# Editing a nanobody against large ribosomal subunit protein uL13

The target is bacterial large ribosomal subunit protein uL13: MNRTLHTVDATLLTPGRLASRIAGLLMGKHKPDYLPYTDCGDQVKVINTSAMKLNPKKLAVTEIKYHTLHPGGLKRRLAKTYTTQQLLRHAVNNMLPKNKLRDRMLKRLTIE

The starting nanobody, numbered sequentially rather than by an antibody scheme: EVQLVESGGGLVQAGGSLRLSCVASGITIEDDQLAWYRQPPGNERDWVATIYDRETEYADSVKGRFTVSRDNAKNTLYLQMNSLEPEDTATYYCWDNDNEIWGQGTLVTVSS

Predicted complex (target, then binder):
Amino acid sequence: MNRTLHTVDATLLTPGRLASRIAGLLMGKHKPDYLPYTDCGDQVKVINTSAMKLNPKKLAVTEIKYHTLHPGGLKRRLAKTYTTQQLLRHAVNNMLPKNKLRDRMLKRLTIE
Amino acid sequence: EVQLVESGGGLVQAGGSLRLSCVASGITIEDDQLAWYRQPPGNERDWVATIYDRETEYADSVKGRFTVSRDNAKNTLYLQMNSLEPEDTATYYCWDNDNEIWGQGTLVTVSS
């Protein structure tokens, strides 16, 4: 398998712009032989997330849903309570296709 | 051939100044997210400064002493380093985040 490591510097970039680039690399959309539903994407390492460009007004009102193990276990937390790494990982997760390969793609993402 | 070439390194006394240059060839860096990193002897590469659009950001250890800038007409990224300290001794690298390209590095030595 010919997977390349891509390093992406998050400095001065928004979570949305980063997540779009990262998702494309994880899926392999940059490759000429890209096929949907084939795990042909690359590895991605993101650095400098502490210097990512954030919108505090948006973070204060955006809710992120999560599941607990208990019955009726859908919960919500405000995005502002999450770390920058968690916010970026969430944004990437939302941009990946909802298929059996998504967990494998996310395992190739390292956020420092 | 696409490359980034750093220059301007050398030996300087503590309290002195140096200006590093990073000249790009084979690409235009005008709209790219560009950064300086440094690798002290025997250590990992550390982020120093980033410029993107009209914004700049600096590592805490260099704020107020270092200034990153670029000259689009010369296709060149600069790092002005003032009030140098022995802890600034490192090989300095430029990074083009959009093209995922490192320069070859230029050595800066700050003596007491």

All structures and outcomes here come from computed predictions of the interface, not from measurements.

## Trial 1: threonine 50 to glutamine, tyrosine 52 to tryptophan

In the binder's CDR2, Thr50 rests against target Thr11 and Leu12, and Tyr52 against target Leu12 and Leu13. What happens to predicted binding with glutamine at 50 and tryptophan at 52?

Prediction: It gets much weaker than for the parent sequence, meaning the best design so far, here the starting one. No reliable pose emerges. The larger side chains may crowd the leucines, but neither edit can be blamed individually.

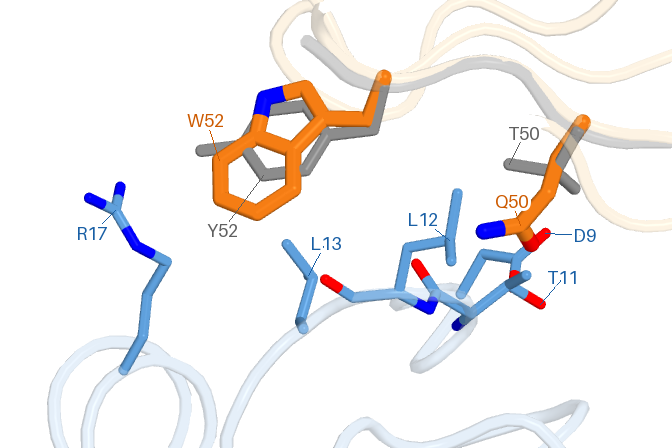
Threonine 50 to glutamine and tyrosine 52 to tryptophan, overlaid on the parent pose, with old side chains gray, new ones orange, and target residues including Thr11, Leu12 and Leu13 blue. The close-ups each come from a single predicted structure, whose polar contacts are dashed; the description keeps to bonds found in a majority of the models.

## Trial 2: glutamine 33 to asparagine

Binder Gln33, in CDR1, touches target Asp9 and hydrogen-bonds to the target backbone at Asp9 and Thr11. How does the asparagine variant compare with the parent sequence in expected affinity?

Prediction: It falls far short, and its placement is uncertain. In this setting, an amide one carbon shorter may fail to reach both backbone sites.

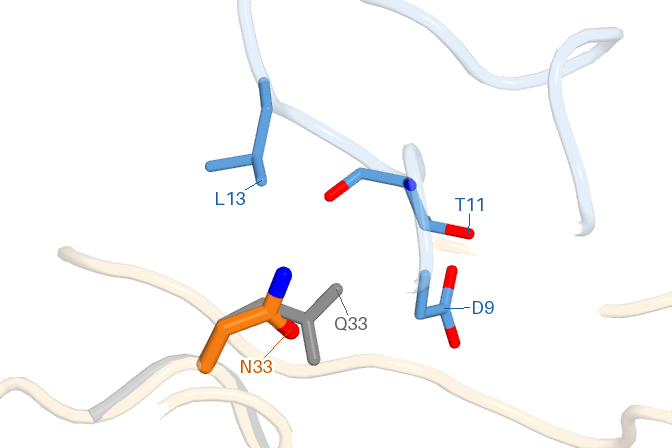
Glutamine 33 to asparagine, overlaid on the parent pose, with target Asp9, Thr11 and Leu13.

## Trial 3: aspartate 98 to proline

Binder Asp98, in CDR3, only grazes target Arg21. What consequence does proline here have for modelled binding?

Prediction: Binding becomes stronger, and the edit joins the parent sequence. Pro98 also just brushes Arg21, so the contacts do not explain the gain. Proline restricts the backbone and may steady the loop.

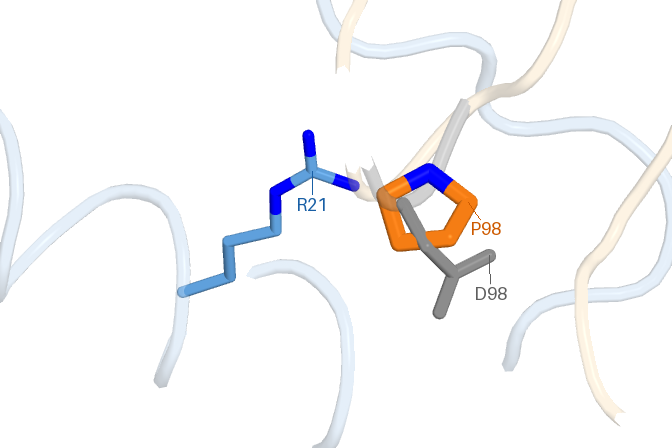
Aspartate 98 to proline, with target Arg21.

## Trial 4: glutamine 33 to asparagine

With Pro98 in the binder, Gln33 keeps its bonds to the target backbone and leans on target Leu13. What happens to predicted binding with asparagine now?

Prediction: It gets much weaker, with no dependable pose. The proline apparently does not make up for the shorter reach at position 33.

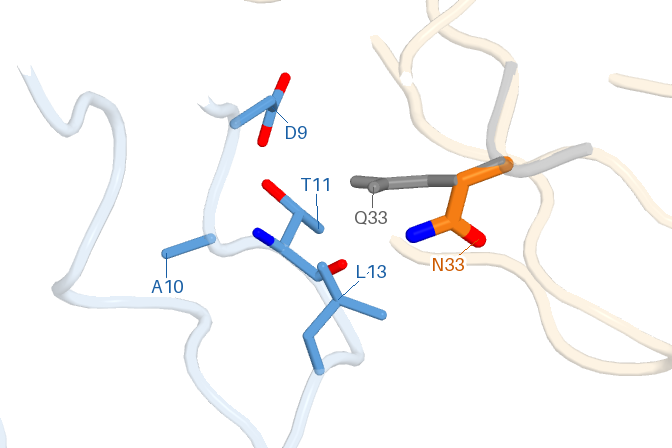
Glutamine 33 to asparagine, overlaid on the parent pose, with target Asp9, Ala10, Thr11 and Leu13.

## Trial 5: isoleucine 51 to arginine, asparagine 97 to tyrosine

Binder Ile51, in CDR2, hardly meets target Leu12. Binder Asn97, in CDR3, sits against target Asp9 and hydrogen-bonds to that residue's backbone, while its own backbone bonds to target Arg21. How does a variant with Arg51 and Tyr97 compare in expected affinity?

Prediction: It falls far below the parent sequence and cannot be placed reliably. Losing the asparagine's hydrogen bond is one plausible cause, but either edit could be responsible.

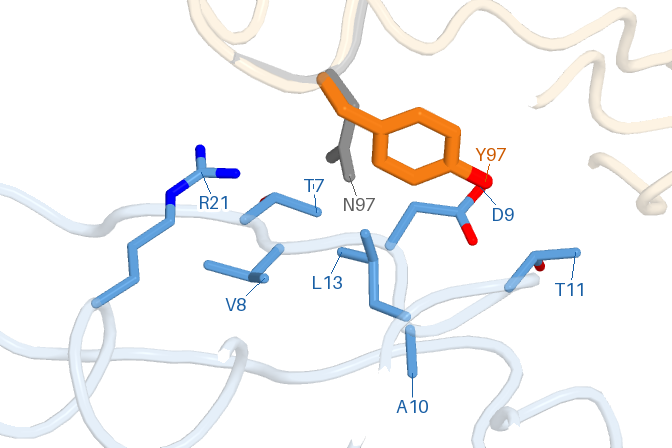
Asparagine 97 to tyrosine, overlaid on the parent pose, with target residues including Asp9 and Arg21.

## Trial 6: asparagine 97 to threonine

Binder Asn97 links target Asp9 and Arg21. What consequence does changing it alone, to threonine, have for modelled binding?

Prediction: Binding becomes far weaker, and no clear arrangement emerges. Threonine can form hydrogen bonds, but its short, branched side chain probably cannot meet the Asp9 backbone as the amide does.

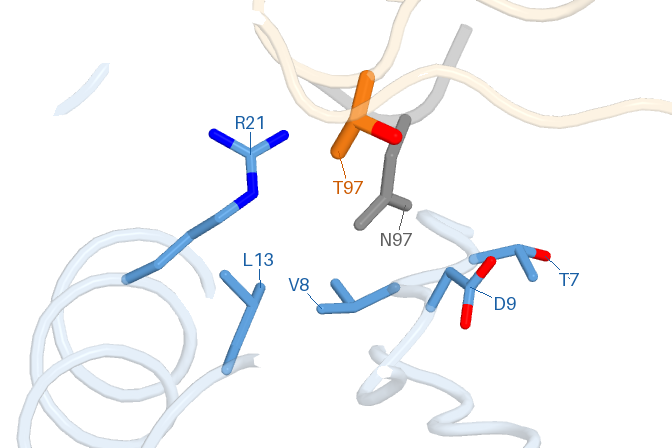
Asparagine 97 to threonine, with target residues including Val8, Asp9 and Arg21.

## Trial 7: tyrosine 52 to arginine

Binder Tyr52 covers target Leu12 and Leu13 and, in the current parent sequence, hydrogen-bonds to target Arg17. What happens to predicted binding with arginine instead?

Prediction: It drops sharply, leaving the pose in doubt. The likely costs are the loss of an aromatic face over the leucines and a new positive charge near Arg17.

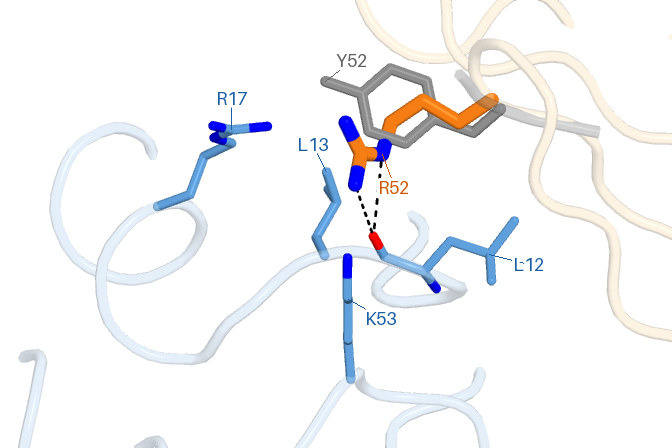
Tyrosine 52 to arginine, with target Leu12, Leu13, Arg17 and Lys53.

## Trial 8: glutamine 33 to leucine

Binder Gln33 bonds to the target backbone at Asp9 and Thr11 and touches target Leu13. How does the leucine variant compare in expected affinity?

Prediction: It trails the parent sequence by a wide margin, without a trustworthy pose. Leucine's side chain cannot form hydrogen bonds, which suggests that the polar contacts matter more here than hydrophobic contact with Leu13.

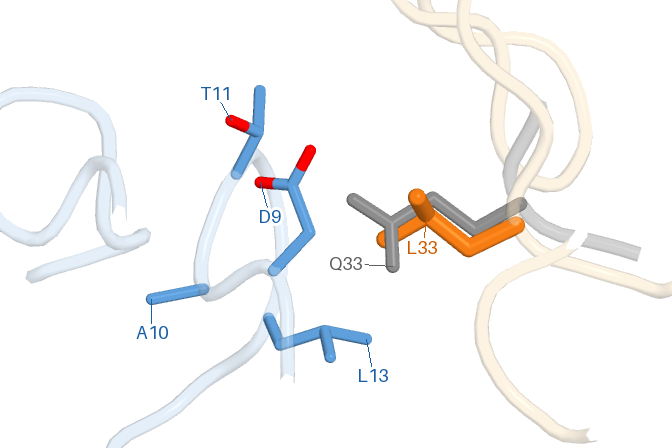
Glutamine 33 to leucine, with target Asp9, Ala10, Thr11 and Leu13.

## Trial 9: isoleucine 51 to aspartate

Binder Ile51 makes only glancing contact with target Leu12. What consequence does aspartate have for modelled binding?

Prediction: Binding becomes much weaker, and the placement is unreliable. So small a contact does not explain the loss. Isoleucine here commonly faces a nanobody's core, where a charge could disturb the support for CDR2.

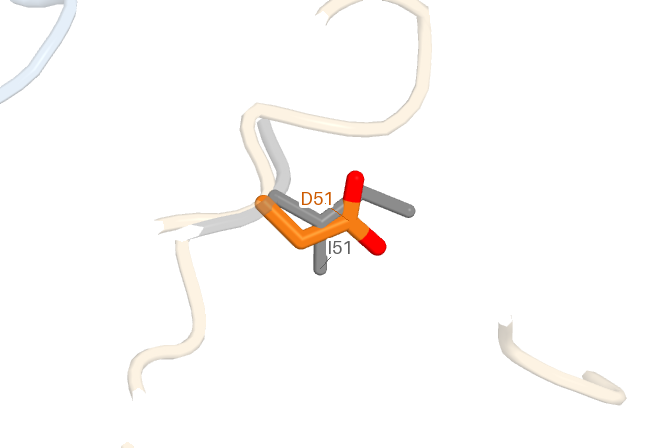
Isoleucine 51 to aspartate, overlaid on the parent pose, with no target residue near enough to draw.

## Trial 10: glutamate 57 to tyrosine

Binder Glu57, in CDR2, lies against target Leu12. What happens to predicted binding if it becomes tyrosine?

Prediction: It gets much weaker, and the new contacts cannot be read with confidence. A rigid ring may fit poorly where a slender, flexible side chain lies along the leucine.

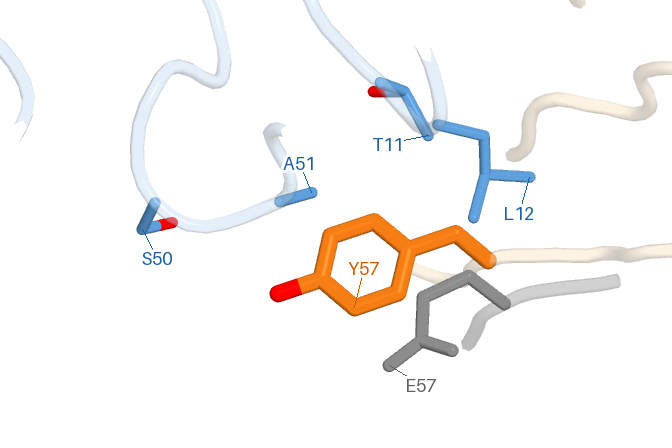
Glutamate 57 to tyrosine, with target Thr11, Leu12, Ser50 and Ala51.

## Trial 11: asparagine 97 to aspartate

Binder Asn97 nestles against target Asp9 and bonds to its backbone. How does a variant with the similarly shaped aspartate compare in expected affinity?

Prediction: It falls far short of the parent sequence, with no convincing pose. Aspartate lacks the amide's hydrogen-bond donor and would bring negative charge beside Asp9, so matching the shape is probably not enough.

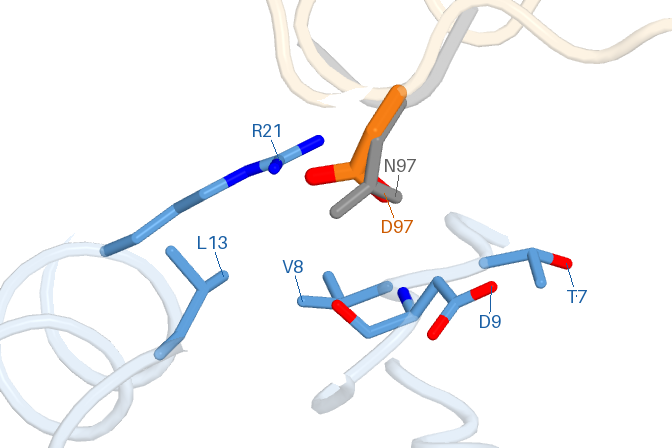
Asparagine 97 to aspartate, overlaid on the parent pose, with target residues including Asp9 and Arg21.

## Trial 12: glutamate 57 to lysine

Binder Glu57 touches target Leu12 but forms no salt bridge with the target. What consequence does reversing its charge with lysine have for modelled binding?

Prediction: Binding becomes stronger, and the edit is carried forward with Pro98. Lys57 contacts target Thr11, Leu12 and Ala51 and hydrogen-bonds to the Ala51 backbone. Its long, flexible chain seems to preserve the packing while reaching further across the target.

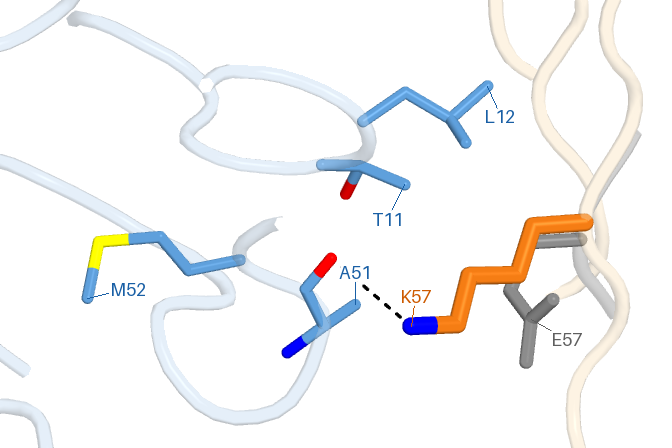
Glutamate 57 to lysine, with target Thr11, Leu12, Ala51 and Met52.

## Trial 13: aspartate 32 to asparagine, glutamine 33 to asparagine

In the binder's CDR1, Asp32 has no lasting contact with the target, and Gln33 now bonds to the target backbone only at Thr11. What happens to predicted binding if both become asparagine?

Prediction: It improves, and both edits enter the parent sequence. Asn32 still lacks a regular partner and Asn33 keeps the Thr11 bond, so the contacts leave the gain unexplained. Asparagine at 33 fares badly in trials 2 and 4, but Lys57 or the loss of charge at 32 may change what fits there. Neither edit can take sole credit.

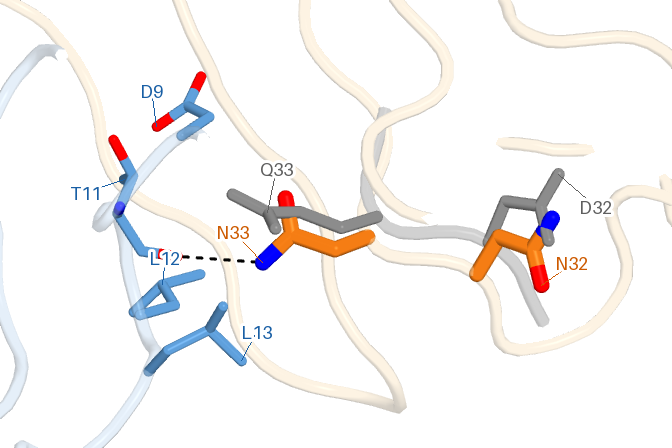
Aspartate 32 to asparagine and glutamine 33 to asparagine, with target Asp9, Thr11, Leu12 and Leu13.

## Trial 14: glutamate 55 to aspartate

Binder Glu55, in CDR2, touches target Leu12 and forms a salt bridge with target Lys53. How does the aspartate variant compare in expected affinity?

Prediction: It closely matches the parent sequence, which keeps Glu55. Asp55 makes both of the same contacts, suggesting that charge matters more than length here.

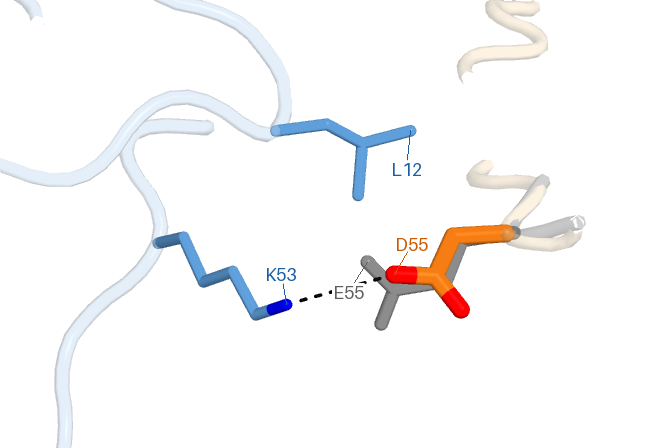
Glutamate 55 to aspartate, with target Leu12 and Lys53.

## Trial 15: tyrosine 52 to arginine

In the updated parent sequence, Tyr52 still lies over target Leu12 and Leu13 and bonds to target Arg17. What consequence does arginine have for modelled binding in this setting?

Prediction: Binding becomes far weaker. Arg52 touches both leucines, but the hydrogen bond is gone and its positive charge sits close to Arg17. This supports the repulsion suspected in trial 7.

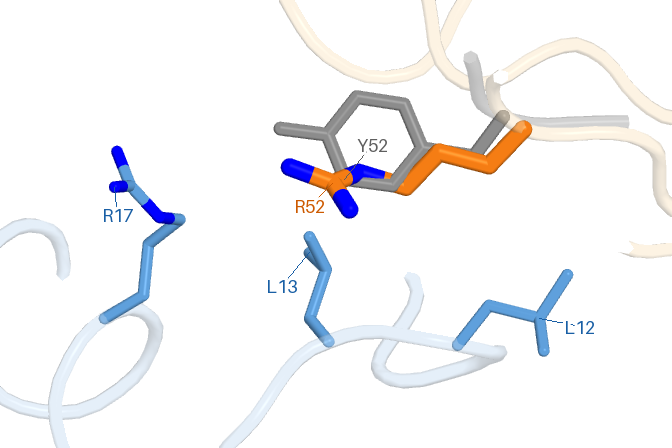
Tyrosine 52 to arginine, with target Leu12, Leu13 and Arg17.

## Trial 16: lysine 57 to valine

Binder Lys57 now rests on target Leu12 and Ala51, without its earlier backbone hydrogen bond. What happens to predicted binding with valine?

Prediction: It gets much weaker. Val57 touches only Leu12, and binder Asn33 loses its bond to the backbone of target Thr11. Valine is probably too short to reach Ala51, and the binder may shift as a result.

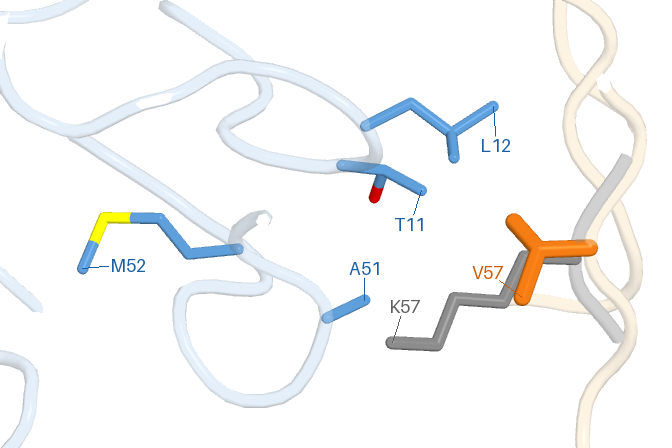
Lysine 57 to valine, with target Thr11, Leu12, Ala51 and Met52.

## Trial 17: glutamate 55 to histidine

Binder Glu55 pairs with target Lys53 while touching target Leu12. How does the histidine variant compare in expected affinity?

Prediction: It lags far behind the parent sequence, and its pose is unresolved. A mostly neutral ring cannot replace the salt bridge, which may be why aspartate is tolerated here and histidine is not.

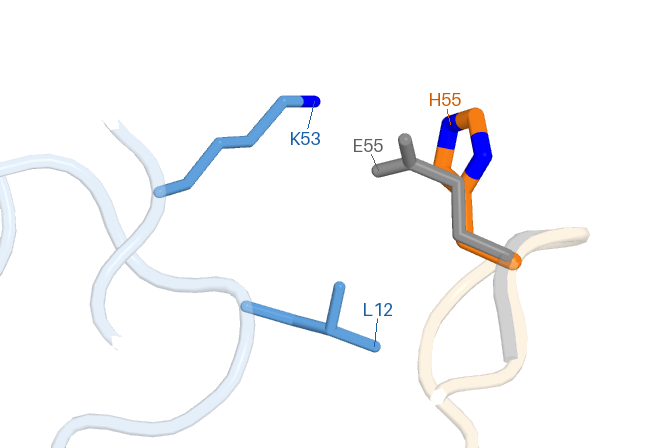
Glutamate 55 to histidine, overlaid on the parent pose, with target Leu12 and Lys53.

## Trial 18: tryptophan 95 to arginine, asparagine 97 to lysine

In the binder's CDR3, Trp95 lies against target Thr7 and Asp9, and Asn97 bonds to target Asp9 and Arg21. What consequence do arginine at 95 and lysine at 97 have for modelled binding?

Prediction: Binding becomes far weaker, with no reliable placement. Positive charges might attract Asp9, but the pair removes a broad ring and an amide and may repel Arg21. The share of each edit is unknown.

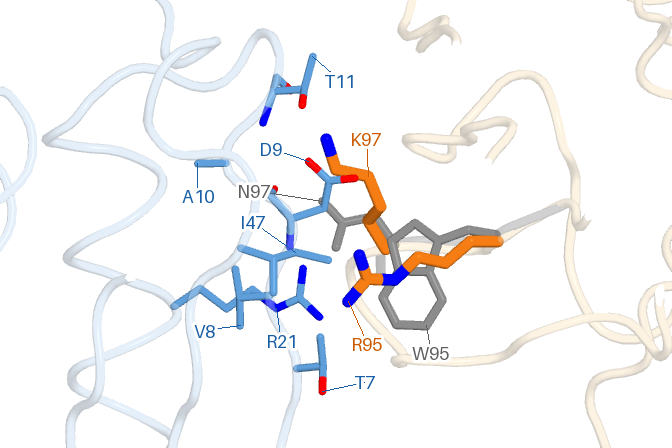
Tryptophan 95 to arginine and asparagine 97 to lysine, overlaid on the parent pose, with target residues including Thr7, Asp9 and Arg21.

## Trial 19: glutamate 100 to glutamine

Binder Glu100, in CDR3, touches target His6 and Thr7, hydrogen-bonds to His6 and the Thr7 backbone, and forms a salt bridge with target Arg21. What happens to predicted binding with glutamine?

Prediction: It falls steeply, and the pose becomes uncertain. Glutamine is nearly the same size but neutral, which points to the carboxylate and its pairing with Arg21 as the likely requirement.

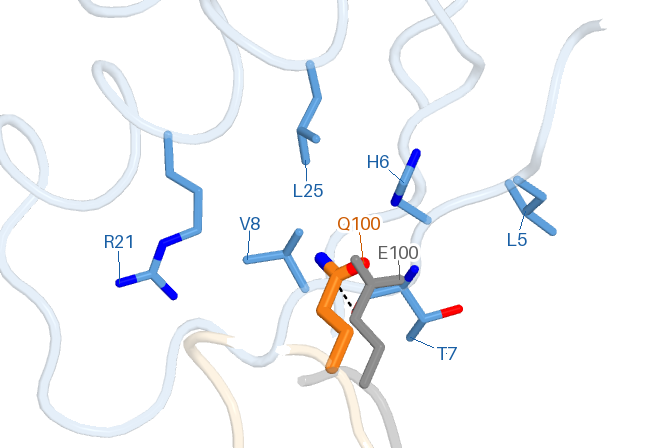
Glutamate 100 to glutamine, with target residues including His6, Thr7 and Arg21.

## Which design is best overall?

The best is the design from trial 13: EVQLVESGGGLVQAGGSLRLSCVASGITIEDNNLAWYRQPPGNERDWVATIYDRETKYADSVKGRFTVSRDNAKNTLYLQMNSLEPEDTATYYCWDNPNEIWGQGTLVTVSS

It carries aspartate 32 to asparagine, glutamine 33 to asparagine, glutamate 57 to lysine and aspartate 98 to proline. Its predicted binding is far better than that of the starting design, and its interface is modelled with moderate confidence.

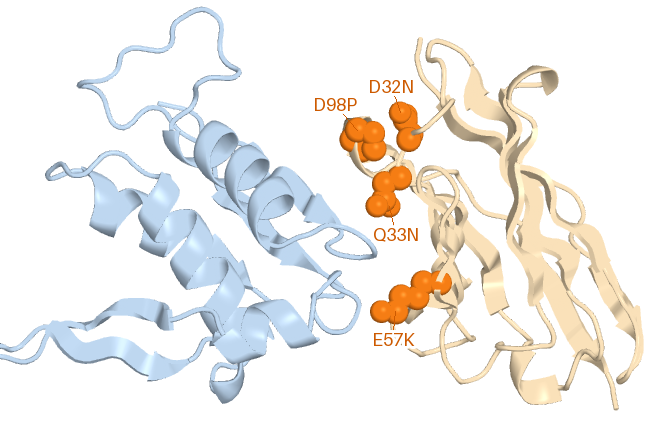
The final complex, with the target pale blue, the binder pale orange and side chains that differ from the start as orange spheres.

## What does this target want from a binder?

The predictions favor amides that meet the target's loop backbone: binder Asn97 at target Asp9, and binder residue 33 at target Thr11. The preferred length at 33 depends on context, with asparagine favored only in the design that also has Asn32 and Lys57.

Around target Leu12 and Leu13, they favor the binder's aromatic, hydrogen-bonding Tyr52 and a long, flexible Lys57 that also reaches target Ala51. Acids suit the target's positive charges, with either glutamate or aspartate at binder position 55 facing Lys53, and glutamate at 100 facing Arg21. Proline is favored at 98, perhaps for loop shape. Binder Tyr37, Trp47, Thr50 and Trp95 supply further packing, though none is tested alone.

The predictions argue against positive charge near target Arg17, neutral replacements for the binder's paired acids, losing the amides at 33 or 97, and a bulky ring or short branched side chain at 57. They also favor keeping charge out of binder position 51, even though it scarcely meets the target.